# A nanobody against a calponin-homology domain

The surface this nanobody covers is a patchwork of helices and loops, with hydrophobic side chains bordered by charged ones. It belongs to a calponin-homology (CH) domain-containing protein from Spirurina. All structures and binding effects described here are inferred by computation, and none has been observed experimentally.

Target sequence: MKKGDFVEIQAHITVIVTLQDEIFSQAQVIKPFNPASIKEALLRWCQHKLQGYPVKVTNFSSSWADGMAFCALIHRFAPDAFDFNMLDPRNRRGNFELAFKVAEDNGVVPLLEVDDMLMMGDRPDWKCVFTYVQTFYKEFKDRP

Starting nanobody: EVQLVESGGGLVQAGGSLRLSCVASGISVRSSGLAWYRQPPGNERDWVATIQLRLIYYADSVKGRFTVSRDNAKNTLYLQMNSLEPEDTATYYCWDWFDQIWGQGTLVTVSS

In silico complex, binder last:
Amino acid sequence: MKKGDFVEIQAHITVIVTLQDEIFSQAQVIKPFNPASIKEALLRWCQHKLQGYPVKVTNFSSSWADGMAFCALIHRFAPDAFDFNMLDPRNRRGNFELAFKVAEDNGVVPLLEVDDMLMMGDRPDWKCVFTYVQTFYKEFKDRP
Amino acid sequence: EVQLVESGGGLVQAGGSLRLSCVASGISVRSSGLAWYRQPPGNERDWVATIQLRLIYYADSVKGRFTVSRDNAKNTLYLQMNSLEPEDTATYYCWDWFDQIWGQGTLVTVSS
């Protein structure tokens, strides 16, 4: 995964701001602004999309540490890209490399790097994971 | 208790440069979603730039002139402002997206 050049950085500006505005706008009529509500809604979206996968996602930190949840999430929307059943949760580097590559190939903004996840270990910073998973939501929210 | 403290504002002539600092405590600038906003006199706050992970975004009005960076060891976010114009005159604020916390602001005045 490469860091964006200046042109790529400009193309990504709308992802973060638009995704935040979209989630906030959908909630604004019914609820006051609430970052915790946005976090909970994204977690529930992930849990819904991962039904049938042998992964349990209960947070944006430890649940993502071995890369299997990222693989499951991208596989849910690109099932022909790889065989999920051949993955090994102990191969964290391989899982992140696969998931992030396939995600980028399918239009997901490449916000998070493999080495960042490996460096954070068993309890990655939830803000990093949450922000990256929002880009999955942005790309896939209107797909079956 | 997240706190953000801006500094580095001042008076500068058009065409000049200035670097603003935002020192953070209670959060890590490495992983937090941080932004610069500015409030011109008598106007509302306008978004200037955002940094999250490896992504940095700029408002069209500042692209190519302003650069965001950070120093993780000092837990500090920077805004380097070059080719300043009188329209850049504003109070500049650092903002933490996750915690919804503003700094107190630092005034930048660009004279003709």
């Amino acid at each position: 995964m490469k860091k964006g050049d200046f042109v790529e950085i400009q193309a990504h500006i709308t992802v973060i701001v638009t995704l935040q505005d979209e989630i906030f706008s959908q909630a604004q009529v019914i609820k006051p602004f609430n970052p915790a509500s946005i976090k909970e809604a994204l977690l529930r979206w992930c849990q819904h999309k991962l039904q049938g996968y042998p992964v349990k996602v209960t947070n944006f930190s430890s649940s993502w540490a071995d890369g299997m949840a990222f693989c499951a999430l991208i596989h849910r929307f690109a099932p022909d890209a790889f065989d999920f059943n051949m993955l090994d949760p102990r191969n964290r580097r391989g899982n992140f490399e696969l998931a992030f590559k396939v995600a980028e190939d399918n239009g997901v903004v490449p916000l998070l790097e493999v080495d960042d996840m490996l460096m954070m270990g068993d309890r990655p910073d939830w803000k990093c994971v949450f922000t990256y998973v929002q880009t999955f939501y942005k790309e896939f929210k209107d797909r079956p | 208790e997240v706190q953000l403290v801006e500094s580095g504002g001042g008076l500068v002539q058009a065409g000049g440069s200035l670097r603003l600092s935002c020192v953070a405590s209670g959060i890590s600038v490495r992983s937090s979603g941080l932004a610069w906003y500015r409030q011109p006199p008598g106007n509302e706050r306008d978004w200037v730039a955002t940094i999250q992970l490896r992504l940095i975004y700029y408002a069209d009005s500042v692209k190519g002139r302003f650069t965001v960076s950070r120093d993780n060891a000092k837990n500090t976010l920077y805004l380097q402002m070059n080719s300043l114009e009188p329209e850049d005159t504003a109070t500049y604020y650092c903002w933490d997206w996750f915690d919804q916390i503003w700094g107190q602001g630092t005034l930048v005045t660009v004279s003709s």

Numbering runs sequentially along each chain, without an antibody numbering scheme. At the start, the binder's CDR1 loop meets the target's Asp116 and Asp125, CDR2 reaches Leu111, Glu113 and the helix carrying His12, and CDR3 lies against Trp126, Lys127 and Phe130. Each trial makes one mutation in the working design, the best one so far, and is compared with it.

## From the acidic edge to the Phe130 helix

Binder Arg30, in CDR1, forms a salt bridge with the target's Asp116. What is the expected effect of Arg30Phe on binding?

It is expected to enhance binding greatly, and the mutation enters the working design. The binder repositions, with Phe30 resting against the target's Cys128. Covering this nonpolar side chain with a ring may be worth more than the salt bridge, which has to compete with water.

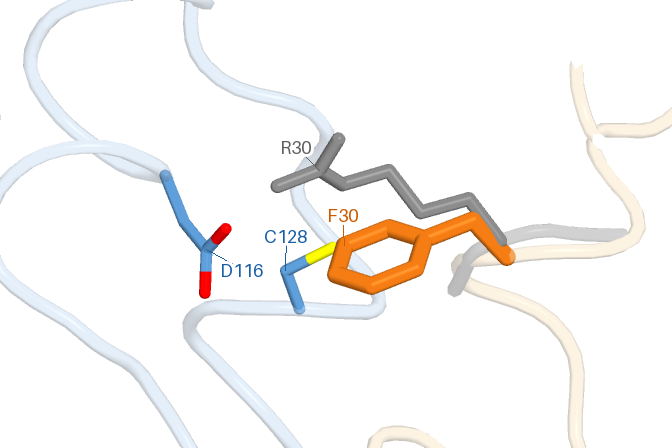
Arg30Phe near target Asp116 and Cys128, with the old binder laid onto the new pose, the old side chain gray, the new one orange and target residues blue. Dashes in these pictures mark polar contacts in a single prediction; a bond that most other predictions lack is treated as absent in the text.

In CDR2, binder Arg54 lies along the target's Glu113 and forms salt bridges with both it and Asp116. Is the nanobody predicted to be a worse binder after Arg54Phe?

Yes, far worse, so Arg54 stays. The variant cannot be placed on the target with confidence, which leaves no reliable contacts to interpret. A plausible reason is that phenylalanine offers neither charge nor a hydrogen-bond donor to the two carboxylates.

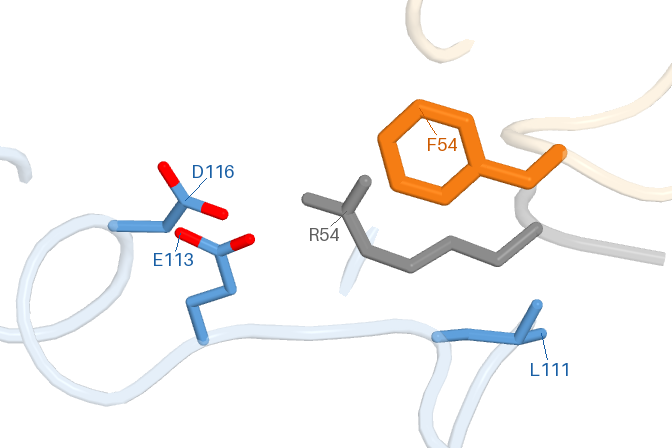
Arg54Phe, with target Leu111, Glu113 and Asp116.

Binder Phe98, in CDR3, nestles against the target's Trp126, Lys127 and Phe130. If the Phe98Ile variant were built, would it beat the working design?

Probably not; it is predicted to fall short, and Phe98 remains. Ile98 keeps Trp126 and Lys127 but loses Phe130, suggesting that it lacks the ring's reach. The binder also moves, and its Ser32 and Asp96 gain a hydrogen bond and a salt bridge, respectively, to the target's Lys127. These apparently fail to compensate.

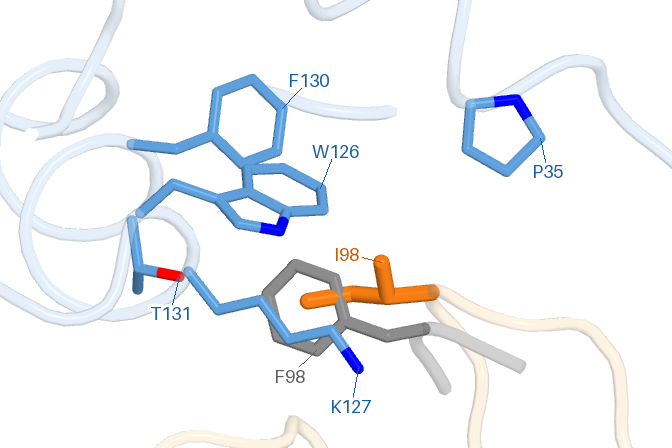
Phe98Ile, with target Pro35, Trp126, Lys127, Phe130 and Thr131.

## The CDR2 side of the interface

Binder Tyr57 now hydrogen-bonds to the backbone of the target's Val17 and leans on Leu19. Would leaving Tyr57Gln off a test panel mean missing a better binder?

Yes, it is predicted to bind better, and it is carried forward. The binder settles differently, with Gln57 against the target's Ile16. A slimmer, more flexible side chain may allow a closer fit to that helix, although the contacts alone do not explain the gain.

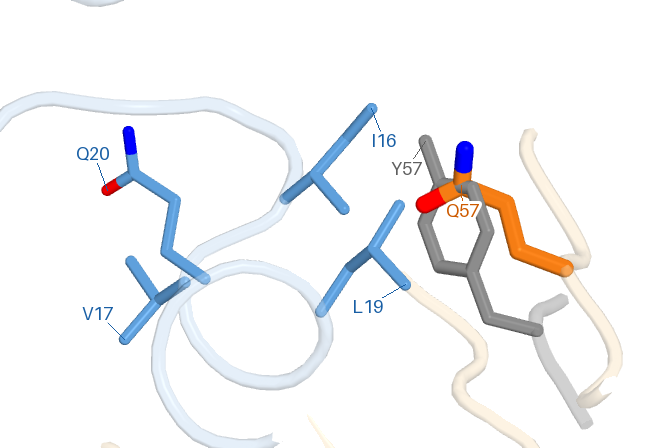
Tyr57Gln, with target Ile16, Val17, Leu19 and Gln20.

Binder Arg54 contacts the target's Leu111, shares a backbone hydrogen bond with it, and retains its salt bridges to Glu113 and Asp116. Is the Arg54His variant worse at binding in the model?

No, it is predicted to be better, and His54 joins the working design. It keeps the backbone bond, touches all three target residues and hydrogen-bonds to Asp116. As the binder adjusts, its Trp47 and Trp95 pick up the target's Phe24 and Ile30, respectively, while its Leu55 draws away from Leu111. Taken with the phenylalanine result, this suggests that position 54 needs a hydrogen-bond donor more than a full positive charge.

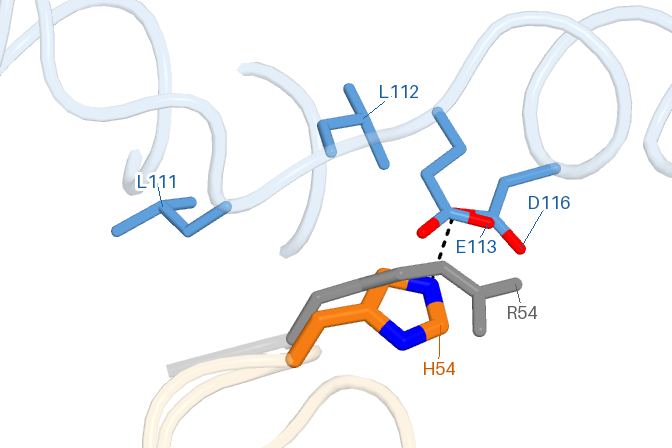
Arg54His, with target Leu111, Leu112, Glu113 and Asp116.

## CDR1 and its surroundings

Binder Phe30 currently touches both Asp116 and Cys128 of the target. Would Phe30Met be a gain or a loss for binding?

A large predicted loss, so Phe30 is kept. In the altered pose, Met30 only grazes Asp116 and misses Cys128, although binder Leu55 returns to the target's Leu111. Hydrophobicity alone seems insufficient here, perhaps because a flexible chain cannot supply a ring's broad, rigid face.

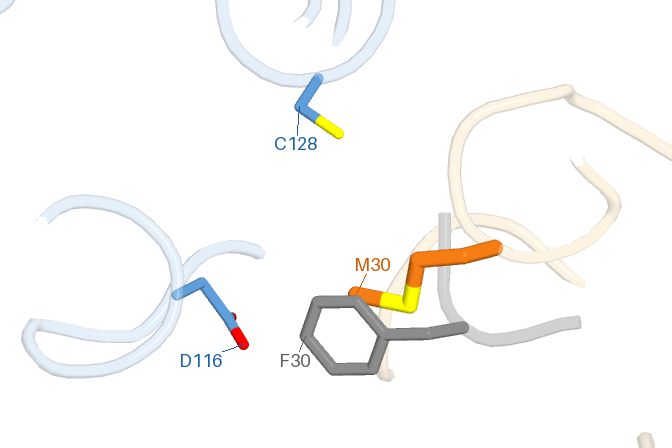
Phe30Met, with target Asp116 and Cys128.

What effect is expected from Phe30Asn, which replaces that same ring beside the target's Asp116 and Cys128 with a small amide?

It is expected to diminish binding sharply, and the working design stands. Asn30 makes no lasting contact, and the binder moves. Its His54 loses both the backbone bond and its other contact with the target's Leu111, and its Trp47 leaves Phe24, though Leu55 gains Leu111. The ring at position 30 may therefore help hold CDR2 in place too.

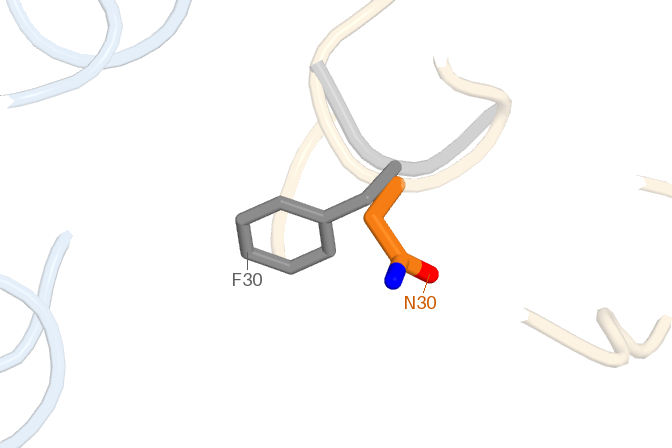
Phe30Asn, with the old binder laid onto the new pose and no target residue close enough to draw.

Binder Leu34, in CDR1, only brushes the target's Phe24. Is the nanobody expected to bind worse after Leu34Tyr?

Yes, much worse, and Leu34 stays. Tyr34 finds no consistent partner on the target, while binder Leu55 gains contact with Leu111. These changes do not account for the decline. Position 34 often faces a nanobody's core, so a bulky ring might disturb the support for its loops.

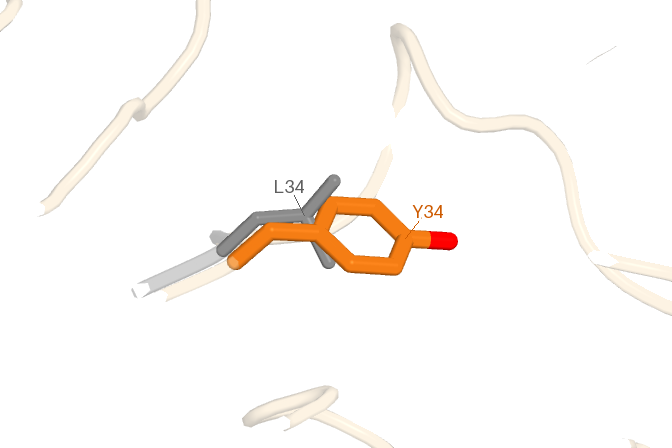
Leu34Tyr, with no target residue close enough to draw.

## The hydrophobic contacts of CDR2 and CDR3

Binder Leu55 makes only glancing contact with the target's Val109 and Leu111. Would a Leu55Glu variant outperform the working design?

Probably not; it is predicted to bind less well and is set aside. Glu55 does lie against Leu111, and binder Gln52 gains the target's Thr131, but binder Trp47 loses Phe24. A carboxylate is likely a poor match for this hydrophobic spot, especially with the target's Glu113 nearby.

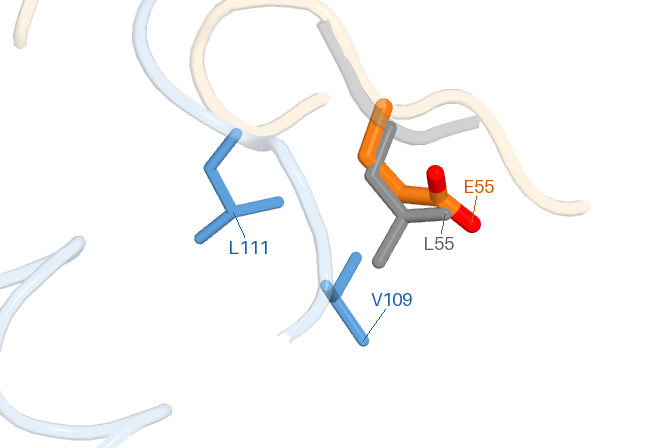
Leu55Glu, with target Val109 and Leu111.

Binder Phe98 still spans the target's Trp126, Lys127 and Phe130. Would skipping Phe98Val mean passing up a better binder?

No, predicted binding declines steeply, and Phe98 is retained. Val98 reaches only Trp126 and Lys127. Neighboring binder Trp97 also loses Phe130, although Leu55 gains Leu111. Both isoleucine and valine give up Phe130, which suggests that this site calls for a large, probably aromatic side chain.

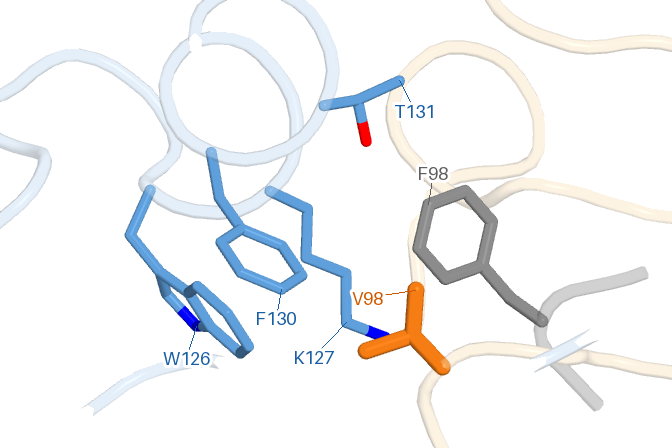
Phe98Val, with target Trp126, Lys127, Phe130 and Thr131.

At the base of CDR3, binder Trp95 rests against the target's Phe24 and Ile30. Does the Trp95Glu variant fare worse than the working design?

Yes, its predicted binding is weaker, so Trp95 remains. Glu95 forms a salt bridge with the target's Lys31 in a rearranged interface. Binder Gln52 gains Thr131, Leu55 gains Leu111, and Gln57 hydrogen-bonds to the backbone of the target's Gln28. However, binder Trp47 and Trp97 lose Phe24 and Phe130, respectively. The lost aromatic packing probably outweighs the additions.

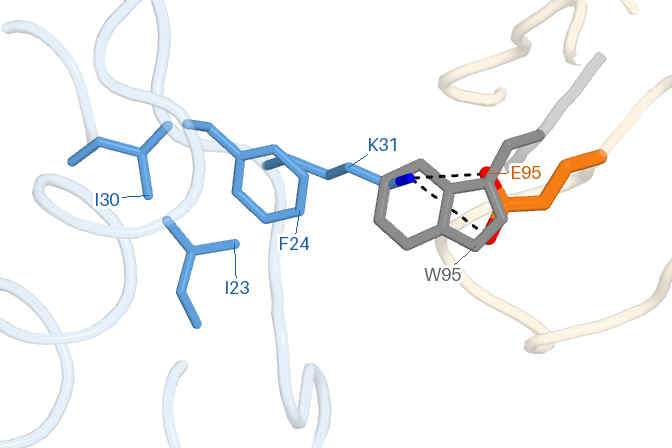
Trp95Glu, with target Ile23, Phe24, Ile30 and Lys31.

## CDR1 from Ser31 to Leu34

Binder Leu34 is still in faint contact with the target's Phe24. Would Leu34Phe count as a gain or a loss?

A loss is predicted, though a smaller one than with tyrosine, and leucine is kept. Phe34 has no stable contact with the target. The binder shifts, its Trp95 leaving the target's Ile30 as its Leu55 gains Leu111. Since both rings do poorly, bulk is a likelier cause than tyrosine's hydroxyl alone.

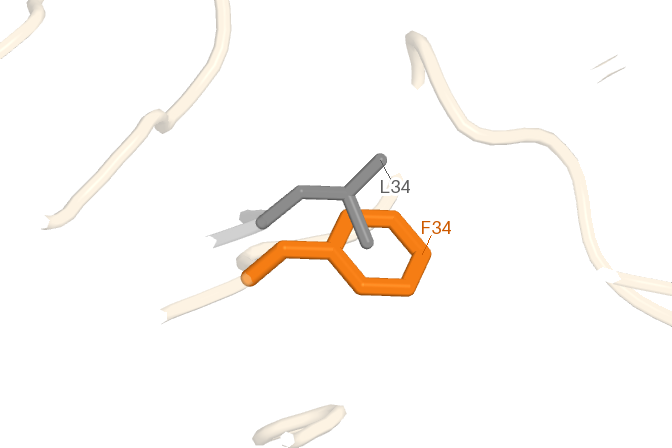
Leu34Phe, with no target residue close enough to draw.

Binder Ser31 sits against the target's Asp125 and hydrogen-bonds to it. How is Ser31Thr expected to affect binding?

It is expected to weaken binding, so Ser31 stays. Thr31 preserves the hydrogen bond and also touches the target's Cys128, but binder Phe30 loses its own contact with that cysteine. The added methyl group may crowd out the more valuable ring.

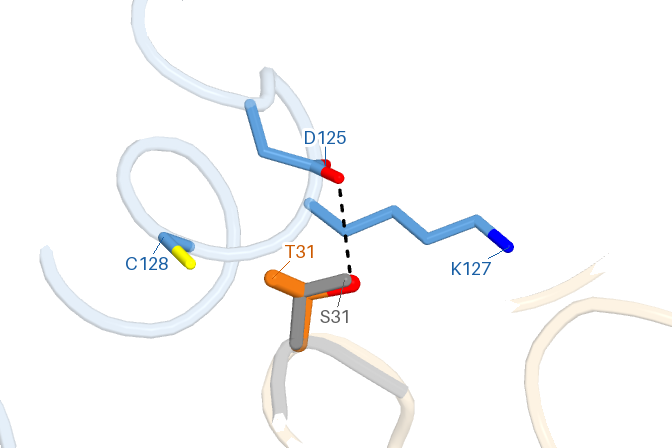
Ser31Thr, with target Asp125, Lys127 and Cys128.

Binder Gly33 has no persistent contact with the target. Does Gly33Ala make the nanobody a worse binder?

No, it is predicted to bind better, and Ala33 enters the working design. Alanine makes no persistent contact either. The binder reseats itself, with Leu55 gaining the target's Leu111 while Trp47 and Trp95 leave Phe24 and Ile30. Similar changes appear in poorer variants, so they do not explain the gain. Alanine may instead help by limiting the flexibility of CDR1.

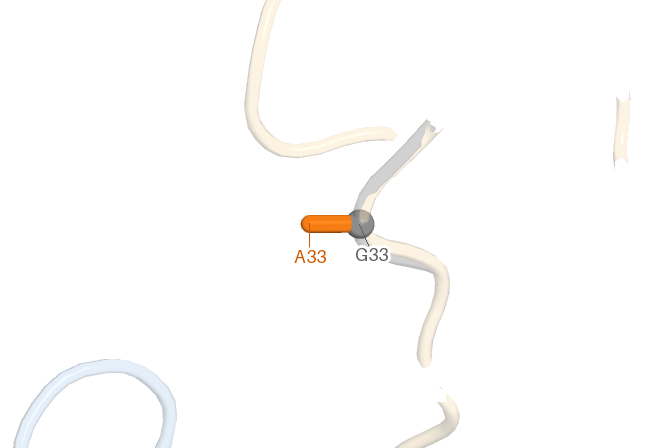
Gly33Ala, with the old binder laid onto the new pose and no target residue close enough to draw.

Binder Ser31 retains its close contact and hydrogen bond with the target's Asp125. If Ser31Asp were built, would it beat the working design?

Probably not; it is predicted to fall far short and is not adopted. No trustworthy bound arrangement emerges. The likely problem is that a hydrogen-bond donor becomes a negative charge facing another aspartate.

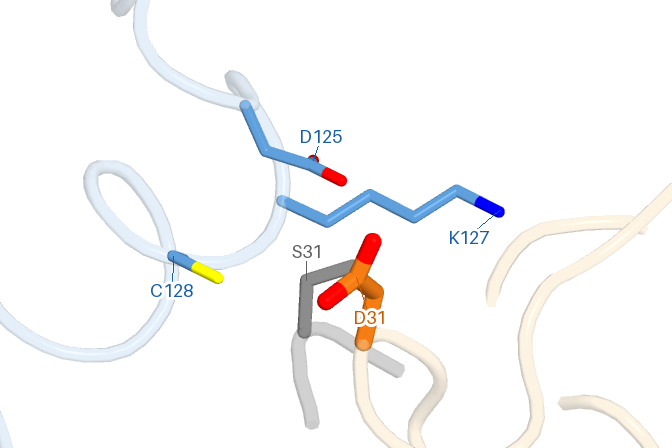
Ser31Asp, with target Asp125, Lys127 and Cys128.

## What this target wants from a binder

The best design overall combines Arg30Phe, Gly33Ala, Arg54His and Tyr57Gln. It is predicted to bind far better than the starting nanobody, with a confidently modelled interface.

Final nanobody: EVQLVESGGGLVQAGGSLRLSCVASGISVFSSALAWYRQPPGNERDWVATIQLHLIQYADSVKGRFTVSRDNAKNTLYLQMNSLEPEDTATYYCWDWFDQIWGQGTLVTVSS

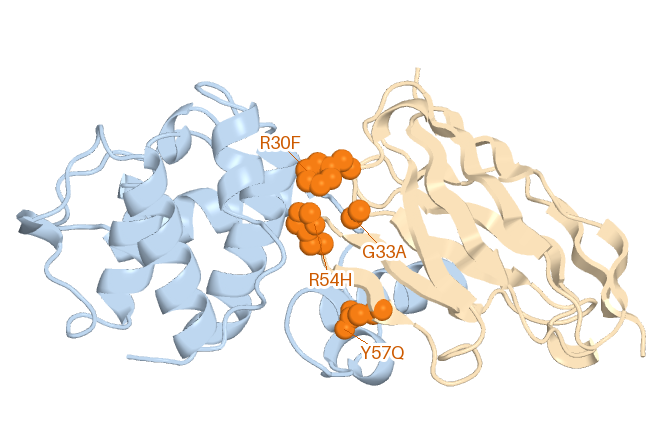
The whole final complex, with the target pale blue, the binder pale orange and side chains that differ from the start as orange spheres.

The predictions favor aromatic rings at two binder positions: Phe30 against the target's Cys128, and Phe98 against Trp126, Lys127 and Phe130. Along the acidic edge, they favor compact hydrogen-bond donors, with binder Ser31 facing Asp125 and His54 facing Asp116. His54 also shares a backbone bond with the target's Leu111.

Hydrophobic side chains fill much of the remaining modelled interface. Binder Leu55 meets the target's Ile16 and Leu111, and Trp95 meets Ile13. Binder Leu53 covers Leu111, Leu112, Cys128 and Thr131, Trp97 spans Ile13, Phe33, Pro35, Ile38 and Phe130, and Asp99 pairs with Lys127, though none of these three binder residues is varied. Binder Ala33, Leu34 and Gln57 are preferred despite lacking firm contacts in the final model, perhaps for their influence on shape and fit.

The predictions weigh against replacing the rings at binder positions 30 and 98 with smaller or more flexible side chains, and against acidic residues at 31, 55 and 95. They also disfavor extra bulk at 31 and 34, and a ring that cannot donate a hydrogen bond at 54.